Q: The target is a cell wall hydrolase from Alphaproteobacteria, possibly just one domain of it.

Target sequence: MLFLDLYIFIVRRFKMMLNNFSEKEIFARTLYGEARGEVFKFGDAALKGVASIIINRFKEQTWYGKTIKAVCLKKWQFSCWNESDPNLSIVLAPEIKCTVFDLCLGVADLFLKKNTSILDVTNGANHYHHRAIFPLWTVKKRPTCQIGNHIFYKL

Starting binder: NEREEKKRIRREMAEALRALLKGAGVPPEERRRIARDFLKEFFRQHPKIASQRTFLAILRAVVAWQKSQQ

In silico complex, binder last:
């Protein structure tokens, strides 16, 4: 068996696996990977912030993705799915059993309801970053809000 | 310490690869040979420990998922 054949086989199985996760599971794992570190100090506030971004991007029906799962898994958009991110092994775990993940599942359930406009805590944001970094896309822009250590923008 | 962690990652990847190959119906002796040959080339192409950790995580997730589908 050639190296490339087995490598491609593994990558194809990985993609099949991700497609088999439910929308709720992918949503919850995205919240977990992006904001689990905020829960100790801020409760579920940062989880709801990220959830608002995901739903707002989904509602745009643009390059972010046409389904909630596609939005969550869009290459380069949520760092927890990136190859060198330390959270990747955590979000790929076969099973996540902890109180923080139970909160992520609850927030995911809540935001997957069809009437989500009243749930948005970001004033319509579609971008965010940790306050410790300074992305070029923030130049000459005003944030819509800050939730925990995250700063939100509508671009 | 990084050298020892890379050795641990290689051993764990070998275990996961053999489990994957078992699920695909590959005979035991072929599993060891295929896994060894794959890892030799993988580590040559991916010398960074971060890439090795990521691929181990992917491989383990695939193996666990494959078992749950049976």
């Amino acid at each position: 068996m050639l190296f490339l054949d087995l490598y491609i086989f593994i990558v194809r199985r990985f993609k099949m696996m991700l497609n088999n996760f439910s929308e709720k599971e992918i949503f919850a794992r995205t919240l977990y990977g992006e904001a689990r570190g905020e829960v100790f100090k801020f409760g579920d506030a940062a989880l709801k912030g990220v959830a608002s971004i995901i739903i707002n991007r989904f509602k745009e029906q643009t390059w972010y993705g046409k389904t909630i799962k596609a939005v969550c898994l869009k290459k380069w958009q949520f760092s927890c799915w990136n190859e060198s991110d330390p959270n990747l092994s955590i979000v790929l775990a076969p099973e996540i059993k902890c109180t923080v993940f139970d909160l992520c599942l609850g927030v995911a359930d809540l935001f997957l309801k069809k009437n989500t406009s009243i749930l948005d805590v970001t004033n319509g944001a579609n971008h965010y970053h940790h306050r410790a970094i300074f992305p070029l896309w923030t130049v000459k822009k005003r944030p819509t809000c800050q939730i925990g250590n995250h700063i939100f923008y509508k671009l | 310490n990084e050298r020892e962690e890379k050795k641990r990652i290689r051993r764990e990847m070998a275990e996961a690869l053999r489990a994957l190959l078992k699920g695909a119906g590959v005979p035991p002796e072929e599993r060891r040979r295929i896994a060894r040959d794959f890892l030799k080339e993988f580590f040559r192409q991916h010398p960074k420990i971060a890439s090795q950790r990521t691929f181990l995580a992917i491989l383990r997730a695939v193996v666990a998922w494959q078992k749950s589908q049976q």

A: All structures and binding effects here are model predictions, so experiments might show something different.

Q: What does Ser51Val do in the binder's third helix?

A: It is predicted to be tolerated, with no clear gain. Neither serine nor valine keeps a steady contact with the target, so the added hydrophobic surface goes unused. The starting binder remains the working design.

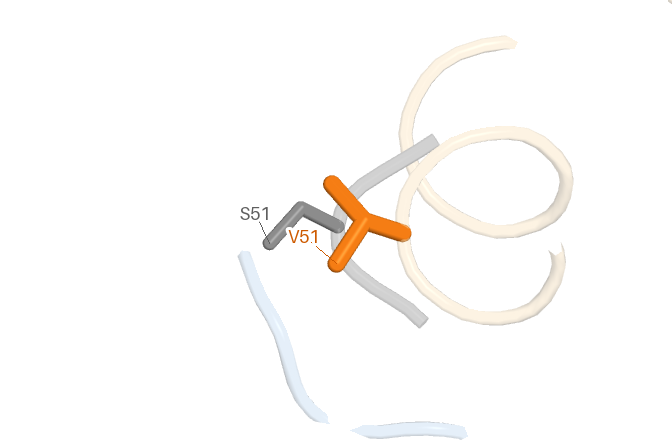
Ser51Val, with the old side chain gray and the new one orange; target residues, blue in close-ups, are too distant to appear here. In every panel, a dashed line is a polar contact in that particular model; some don't hold up in repeat predictions, and the text doesn't count them.

Q: What about Leu21Ile in the first helix, with Phe38Met and Phe42Leu in the second?

A: This variant is predicted to weaken binding and is dropped. Binder Ile21 sits more firmly against target Leu6, Met38 keeps the old ring's partners, target Phe3, Leu6 and Tyr7, and Leu42 touches Tyr7 as well as Phe3. Elsewhere, binder Thr54 loses target Leu88. The contacts offer no clear explanation, though aliphatic chains may fit this largely aromatic patch less snugly.

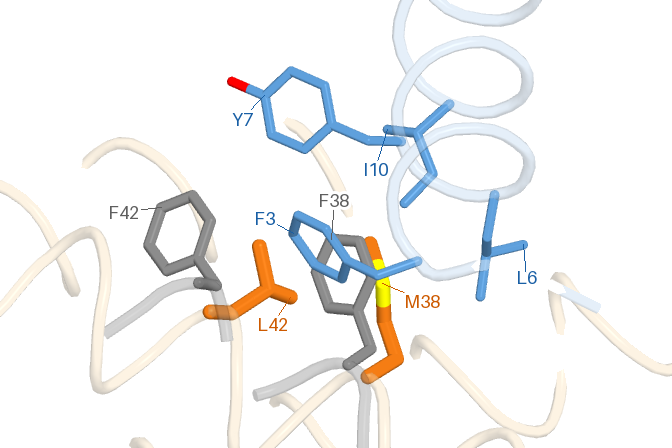
Phe38Met and Phe42Leu beside target Phe3, Leu6, Tyr7 and Ile10.

Q: And Leu21Ile combined with Leu59Gly and Ala61Leu in the third helix?

A: Predicted affinity falls sharply, and no reliable bound arrangement emerges. In the working design, which stays, Leu59 rests on target Ile10 and Ala61 fits against target Met17 and Leu92. Glycine removes a hydrophobic side chain and loosens helices, while leucine may crowd the alanine's space. Either could be responsible.

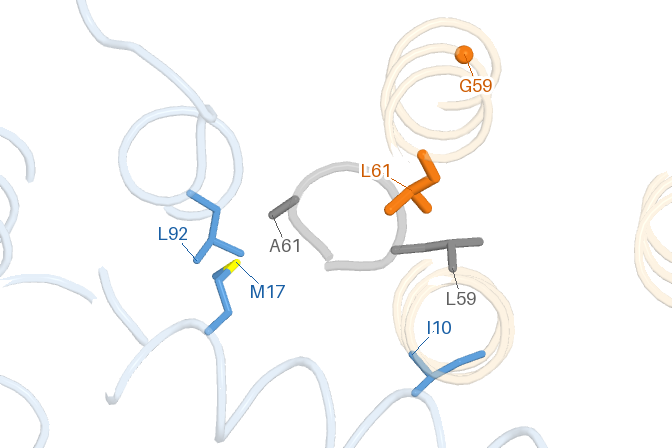
Ala61Leu and Leu59Gly, overlaid on the earlier pose, near target Ile10, Met17 and Leu92.

Q: How do Leu20Ile, Leu21Ile and Val62Ile fare together?

A: Predicted affinity holds about level, so they are not kept. In the binder's first helix, Ile20 retains target Phe9 but loses Ile10, and Ile21 only grazes target Leu6, as leucine does. In its third helix, the longer Ile62 picks up Ile10 while keeping target Arg13 and Phe14. These conservative swaps seem mostly to redistribute hydrophobic contact.

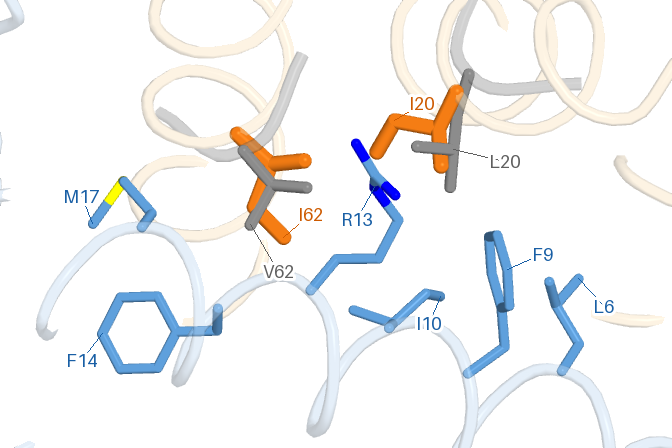
Val62Ile and Leu20Ile with target residues including Phe9, Ile10, Arg13 and Phe14.

Q: What happens with Phe55Trp, Ala64Ser and Gln66His, all in the third helix?

A: The set is predicted to be tolerated without any advantage, and the working design stands. Binder Trp55 stays on target Tyr7 but trades Ile10 for Val11. Ser64 touches target Pro94 just as alanine does, and His66 leans more firmly on target Arg13. Binder Leu20 also loses Ile10, so gains and losses may cancel.

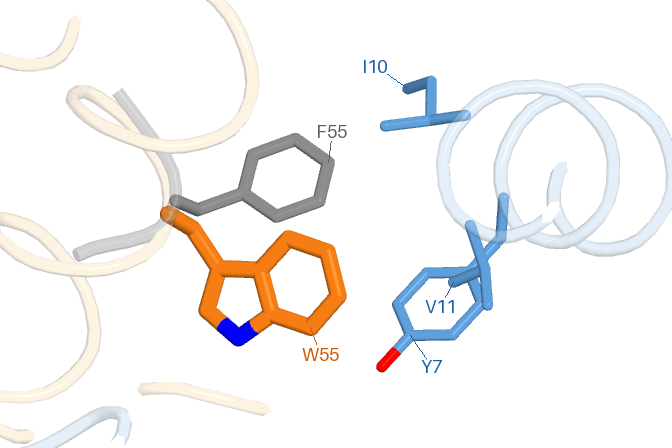
Phe55Trp beside target Tyr7, Ile10 and Val11.

Q: What of Leu21Ser, Phe55Pro and Leu59Phe?

A: They are predicted to impair binding severely, leaving no dependable complex, and are discarded. Proline removes the binder ring that covers target Tyr7 and Ile10 and may distort the third helix. Phenylalanine at 59 could be too bulky against Ile10, and serine at 21 gives up a leucine that only brushes the target. Their effects cannot be separated.

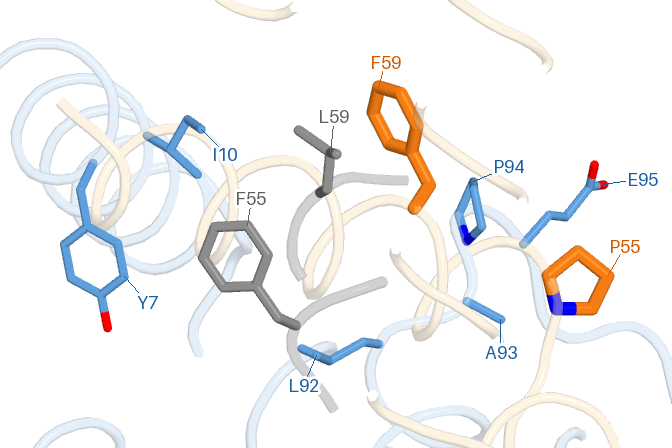
Phe55Pro and Leu59Phe, overlaid on the earlier pose, with target residues including Tyr7 and Ile10.

Q: What does Phe42Leu do alone?

A: It is predicted to be neutral and is not adopted. Leucine meets target Phe3 as phenylalanine does, so a ring seems dispensable here. Since Leu21Ile also appears in a tolerated variant, suspicion for the earlier three-change setback shifts toward Phe38Met, or the combination itself.

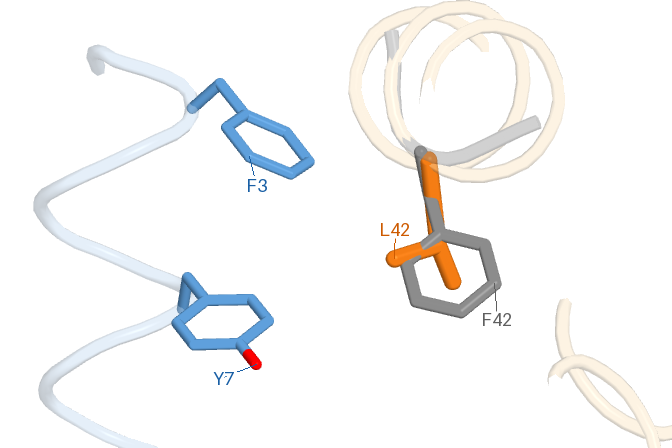
Phe42Leu next to target Phe3 and Tyr7.

Q: How about His46Tyr, in the loop before the third helix, with Ser51Val and Phe55Arg?

A: This variant is predicted to strengthen binding and becomes the working design. Binder Tyr46 reaches target Tyr7, whereas histidine has no steady partner. Arg55 gives up target Ile10 but still lies against Tyr7, hydrogen-bonds to it and forms a salt bridge with target Glu83. Arginine's long chain and charged tip plausibly suit a spot between a ring and an acid. Val51 still makes no steady contact and is predicted to be neutral alone, so the other two changes are the likelier contributors.

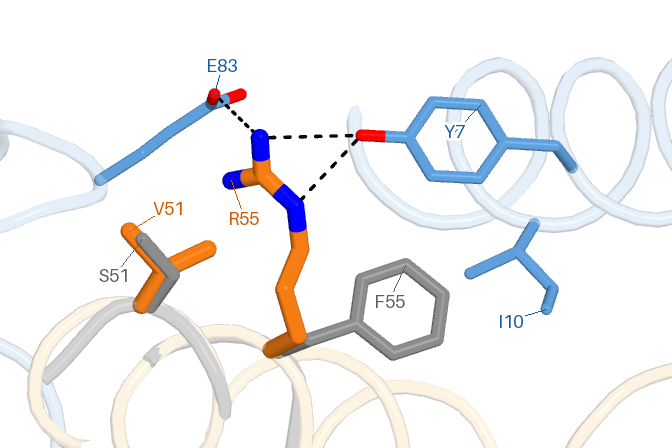
Phe55Arg and Ser51Val with target Tyr7, Ile10 and Glu83.

Q: From there, what do Leu17Trp, Arg55Phe and Ala61Gly do?

A: They are expected to reduce affinity greatly, so the working design keeps Arg55. Trp17, in the binder's first helix, presses more closely on target Leu6 and Ile10, but nearby Leu20 loses target Phe9 and Ile10. Phe55 regains Ile10 at the cost of the salt bridge and hydrogen bond, and Gly61 hardly reaches target Met17 and Leu92. Crowding, lost charge pairing and a floppier helix could all contribute.

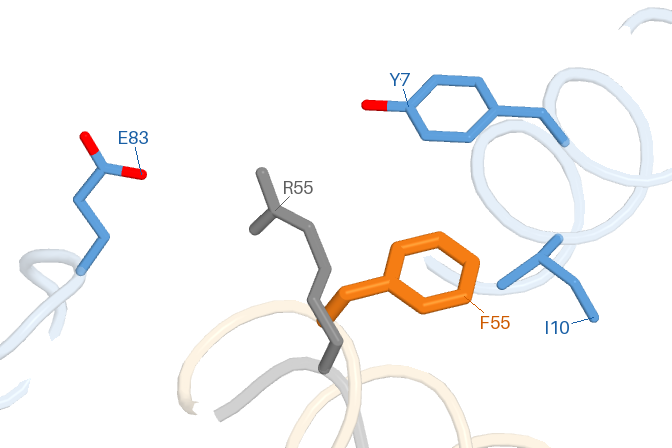
Arg55Phe near target Tyr7, Ile10 and Glu83.

Q: And Ala50Val, Gln52His and Thr54Asn, near the start of the third helix?

A: Predicted affinity rises, and all three are carried forward. Binder Thr54 hydrogen-bonds only to the backbone of target Glu83, whereas Asn54 bonds to the backbone of Glu83, Asp85 and Ser89. An amide can both donate and accept hydrogen bonds, which suits a loop's exposed backbone. Binder Val50 adds a contact with target Pro86 that alanine lacks, while position 52 still has no steady partner. No single change can take the credit.

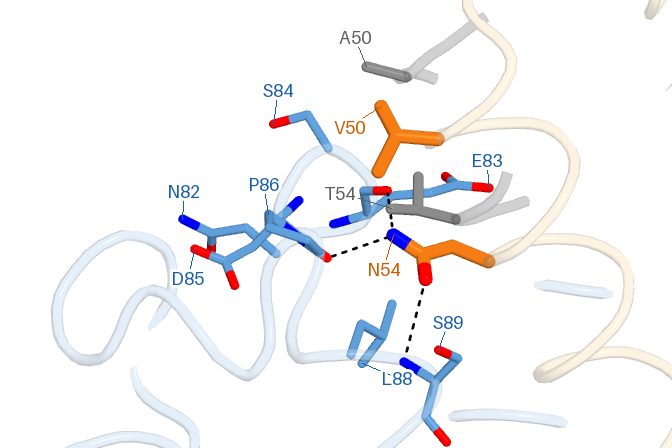
Thr54Asn and Ala50Val along the target stretch from Asn82 to Ser89, including Glu83, Asp85 and Pro86.

Q: What if the only change is Asn54His?

A: That is predicted to be highly damaging, and asparagine stays. Histidine keeps the backbone bonds to target Glu83 and Asp85 but loses the one to Ser89. Binder Val50 also leaves target Pro86, and binder Ile58 leaves target Glu83 and Leu88. The bulkier ring probably disturbs the fit along this loop.

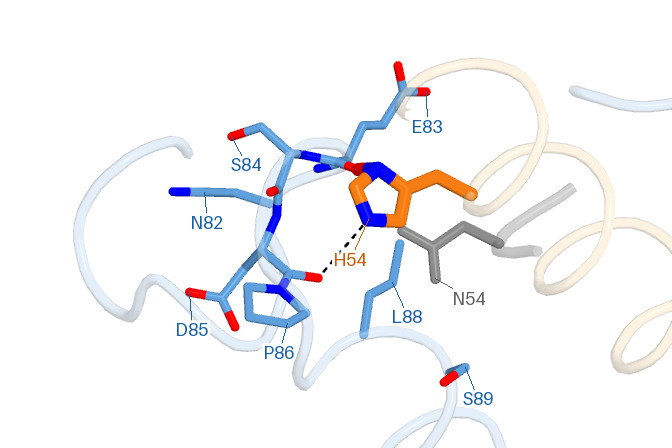
Asn54His among target residues including Glu83, Asp85, Leu88 and Ser89.

Q: How does Phe42Trp fare in the second helix?

A: It is expected to enhance affinity and joins the working design. Phenylalanine by now touches target Phe3 and Tyr7, while tryptophan touches only Phe3. Binder Val51 gains target Ser84 and Arg55 settles against Glu83, but Tyr46 loses its contact with Tyr7 and Arg55 its hydrogen bond to it. The larger ring may cover Phe3 better or shift the binder's seating, though the contacts do not clearly account for the gain.

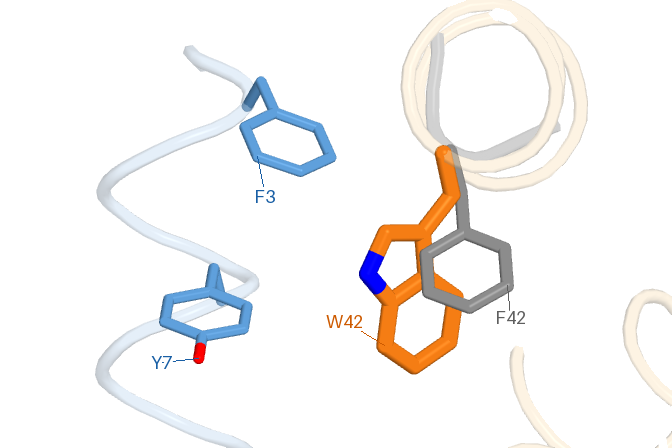
Phe42Trp beside target Phe3 and Tyr7.

Q: What about Phe38Leu, Glu41Gln and Leu59Gln?

A: Binding is predicted to weaken drastically, with no trustworthy placement of the binder, so none is kept. Binder Phe38 spans target Phe3, Leu6, Tyr7 and Ile10, a patch leucine may underfill. Gln59 would put a polar group against Ile10, and Gln41 removes a charge from the second helix beside Phe3. The first two look more disruptive, but neither is tested alone.

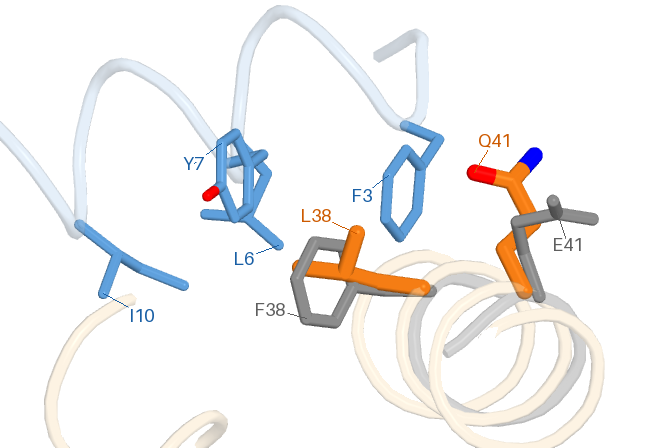
Phe38Leu and Glu41Gln, overlaid on the earlier pose, with target Phe3, Leu6, Tyr7 and Ile10.

Q: And Leu17Met, Asn54Met and Leu59Pro?

A: Predicted affinity drops steeply, again without a credible complex, and the working design is unchanged. Binder Leu17 only skims target Leu6 and Ile10, so the other changes are more suspect. Methionine cannot reproduce asparagine's hydrogen bonds to the target backbone, and proline at 59 probably kinks the third helix where it meets Ile10.

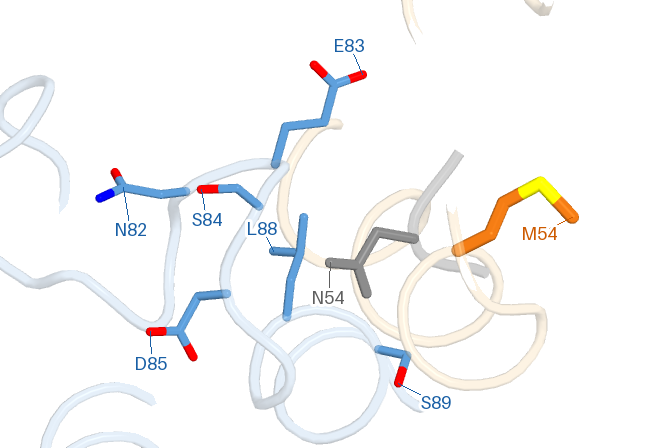
Asn54Met, overlaid on the earlier pose, near target Glu83, Asp85, Leu88 and Ser89.

Q: What does Asn54Gln do by itself?

A: It is predicted to impair binding strongly and is rejected. Glutamine retains the backbone bond to target Ser89 but loses those to Glu83 and Asp85. Binder Val50 comes away from target Pro86, and Val51 from Glu83 and Ser84. With the same amide just one carbon farther out, the result suggests that reach matters as much as polarity.

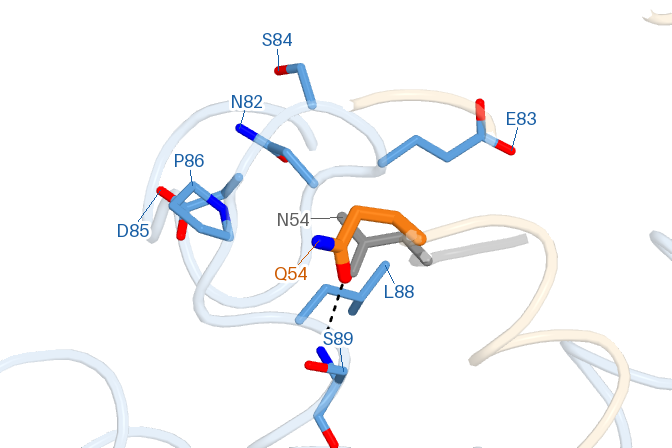
Asn54Gln with target residues including Glu83, Asp85, Pro86 and Ser89.

Q: What is the effect of Leu21Asn?

A: It is predicted to be tolerated, with no benefit, and leucine stays. Both side chains only graze target Leu6, so this first-helix position appears to contribute little to the interface.

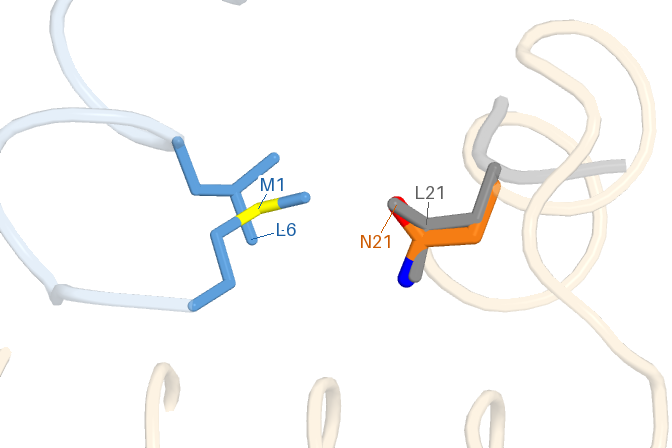
Leu21Asn near target Met1 and Leu6.

Q: Which design comes out best overall?

A: It is the working design carrying Phe42Trp, His46Tyr, Ala50Val, Ser51Val, Gln52His, Thr54Asn and Phe55Arg. It is predicted to bind far better than the starting binder, with a confidently modelled interface.

Final binder: NEREEKKRIRREMAEALRALLKGAGVPPEERRRIARDFLKEWFRQYPKIVVHRNRLAILRAVVAWQKSQQ

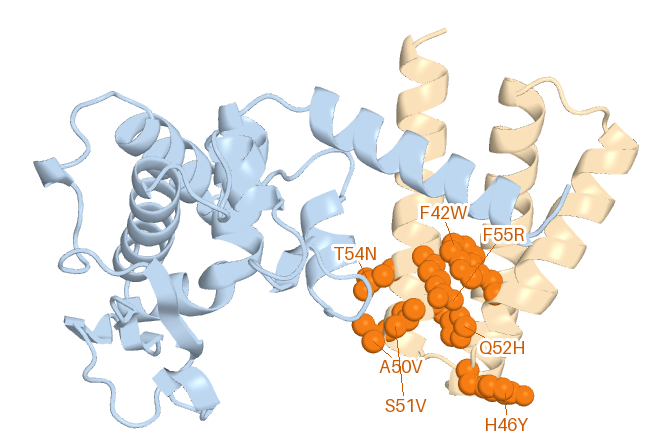
The whole final complex, with the target pale blue, the binder pale orange and side chains that differ from the start as orange spheres.

Q: What does this target want from a binder?

A: The predictions favor hydrophobic cover for the target's N-terminal helix, paired with precise polar contacts around its Glu83 loop.

Along that helix, binder Phe38 spans target Phe3, Leu6, Tyr7 and Ile10, and tryptophan is the best residue tried at 42, against Phe3. Binder Leu20 and Leu59 meet target Phe9 and Ile10, respectively, while Ile58, Ala61, Val62 and Trp65 cover target Phe14, Met16 and Met17. Binder Gln66 adds a hydrogen bond to target Arg13.

At the loop, the predictions favor a short amide at binder position 54, bonding to the backbone of target Glu83, Asp85 and Ser89. They also favor designs with Arg55 paired to Glu83 and valines at 50 and 51 resting against the loop.

They argue most directly against histidine or glutamine at 54. Every variant that replaces Phe38, Leu59 or Ala61 is also predicted to lose affinity, as is every one putting glycine or proline in the third helix, although these changes always come with others. Position 21 appears permissive.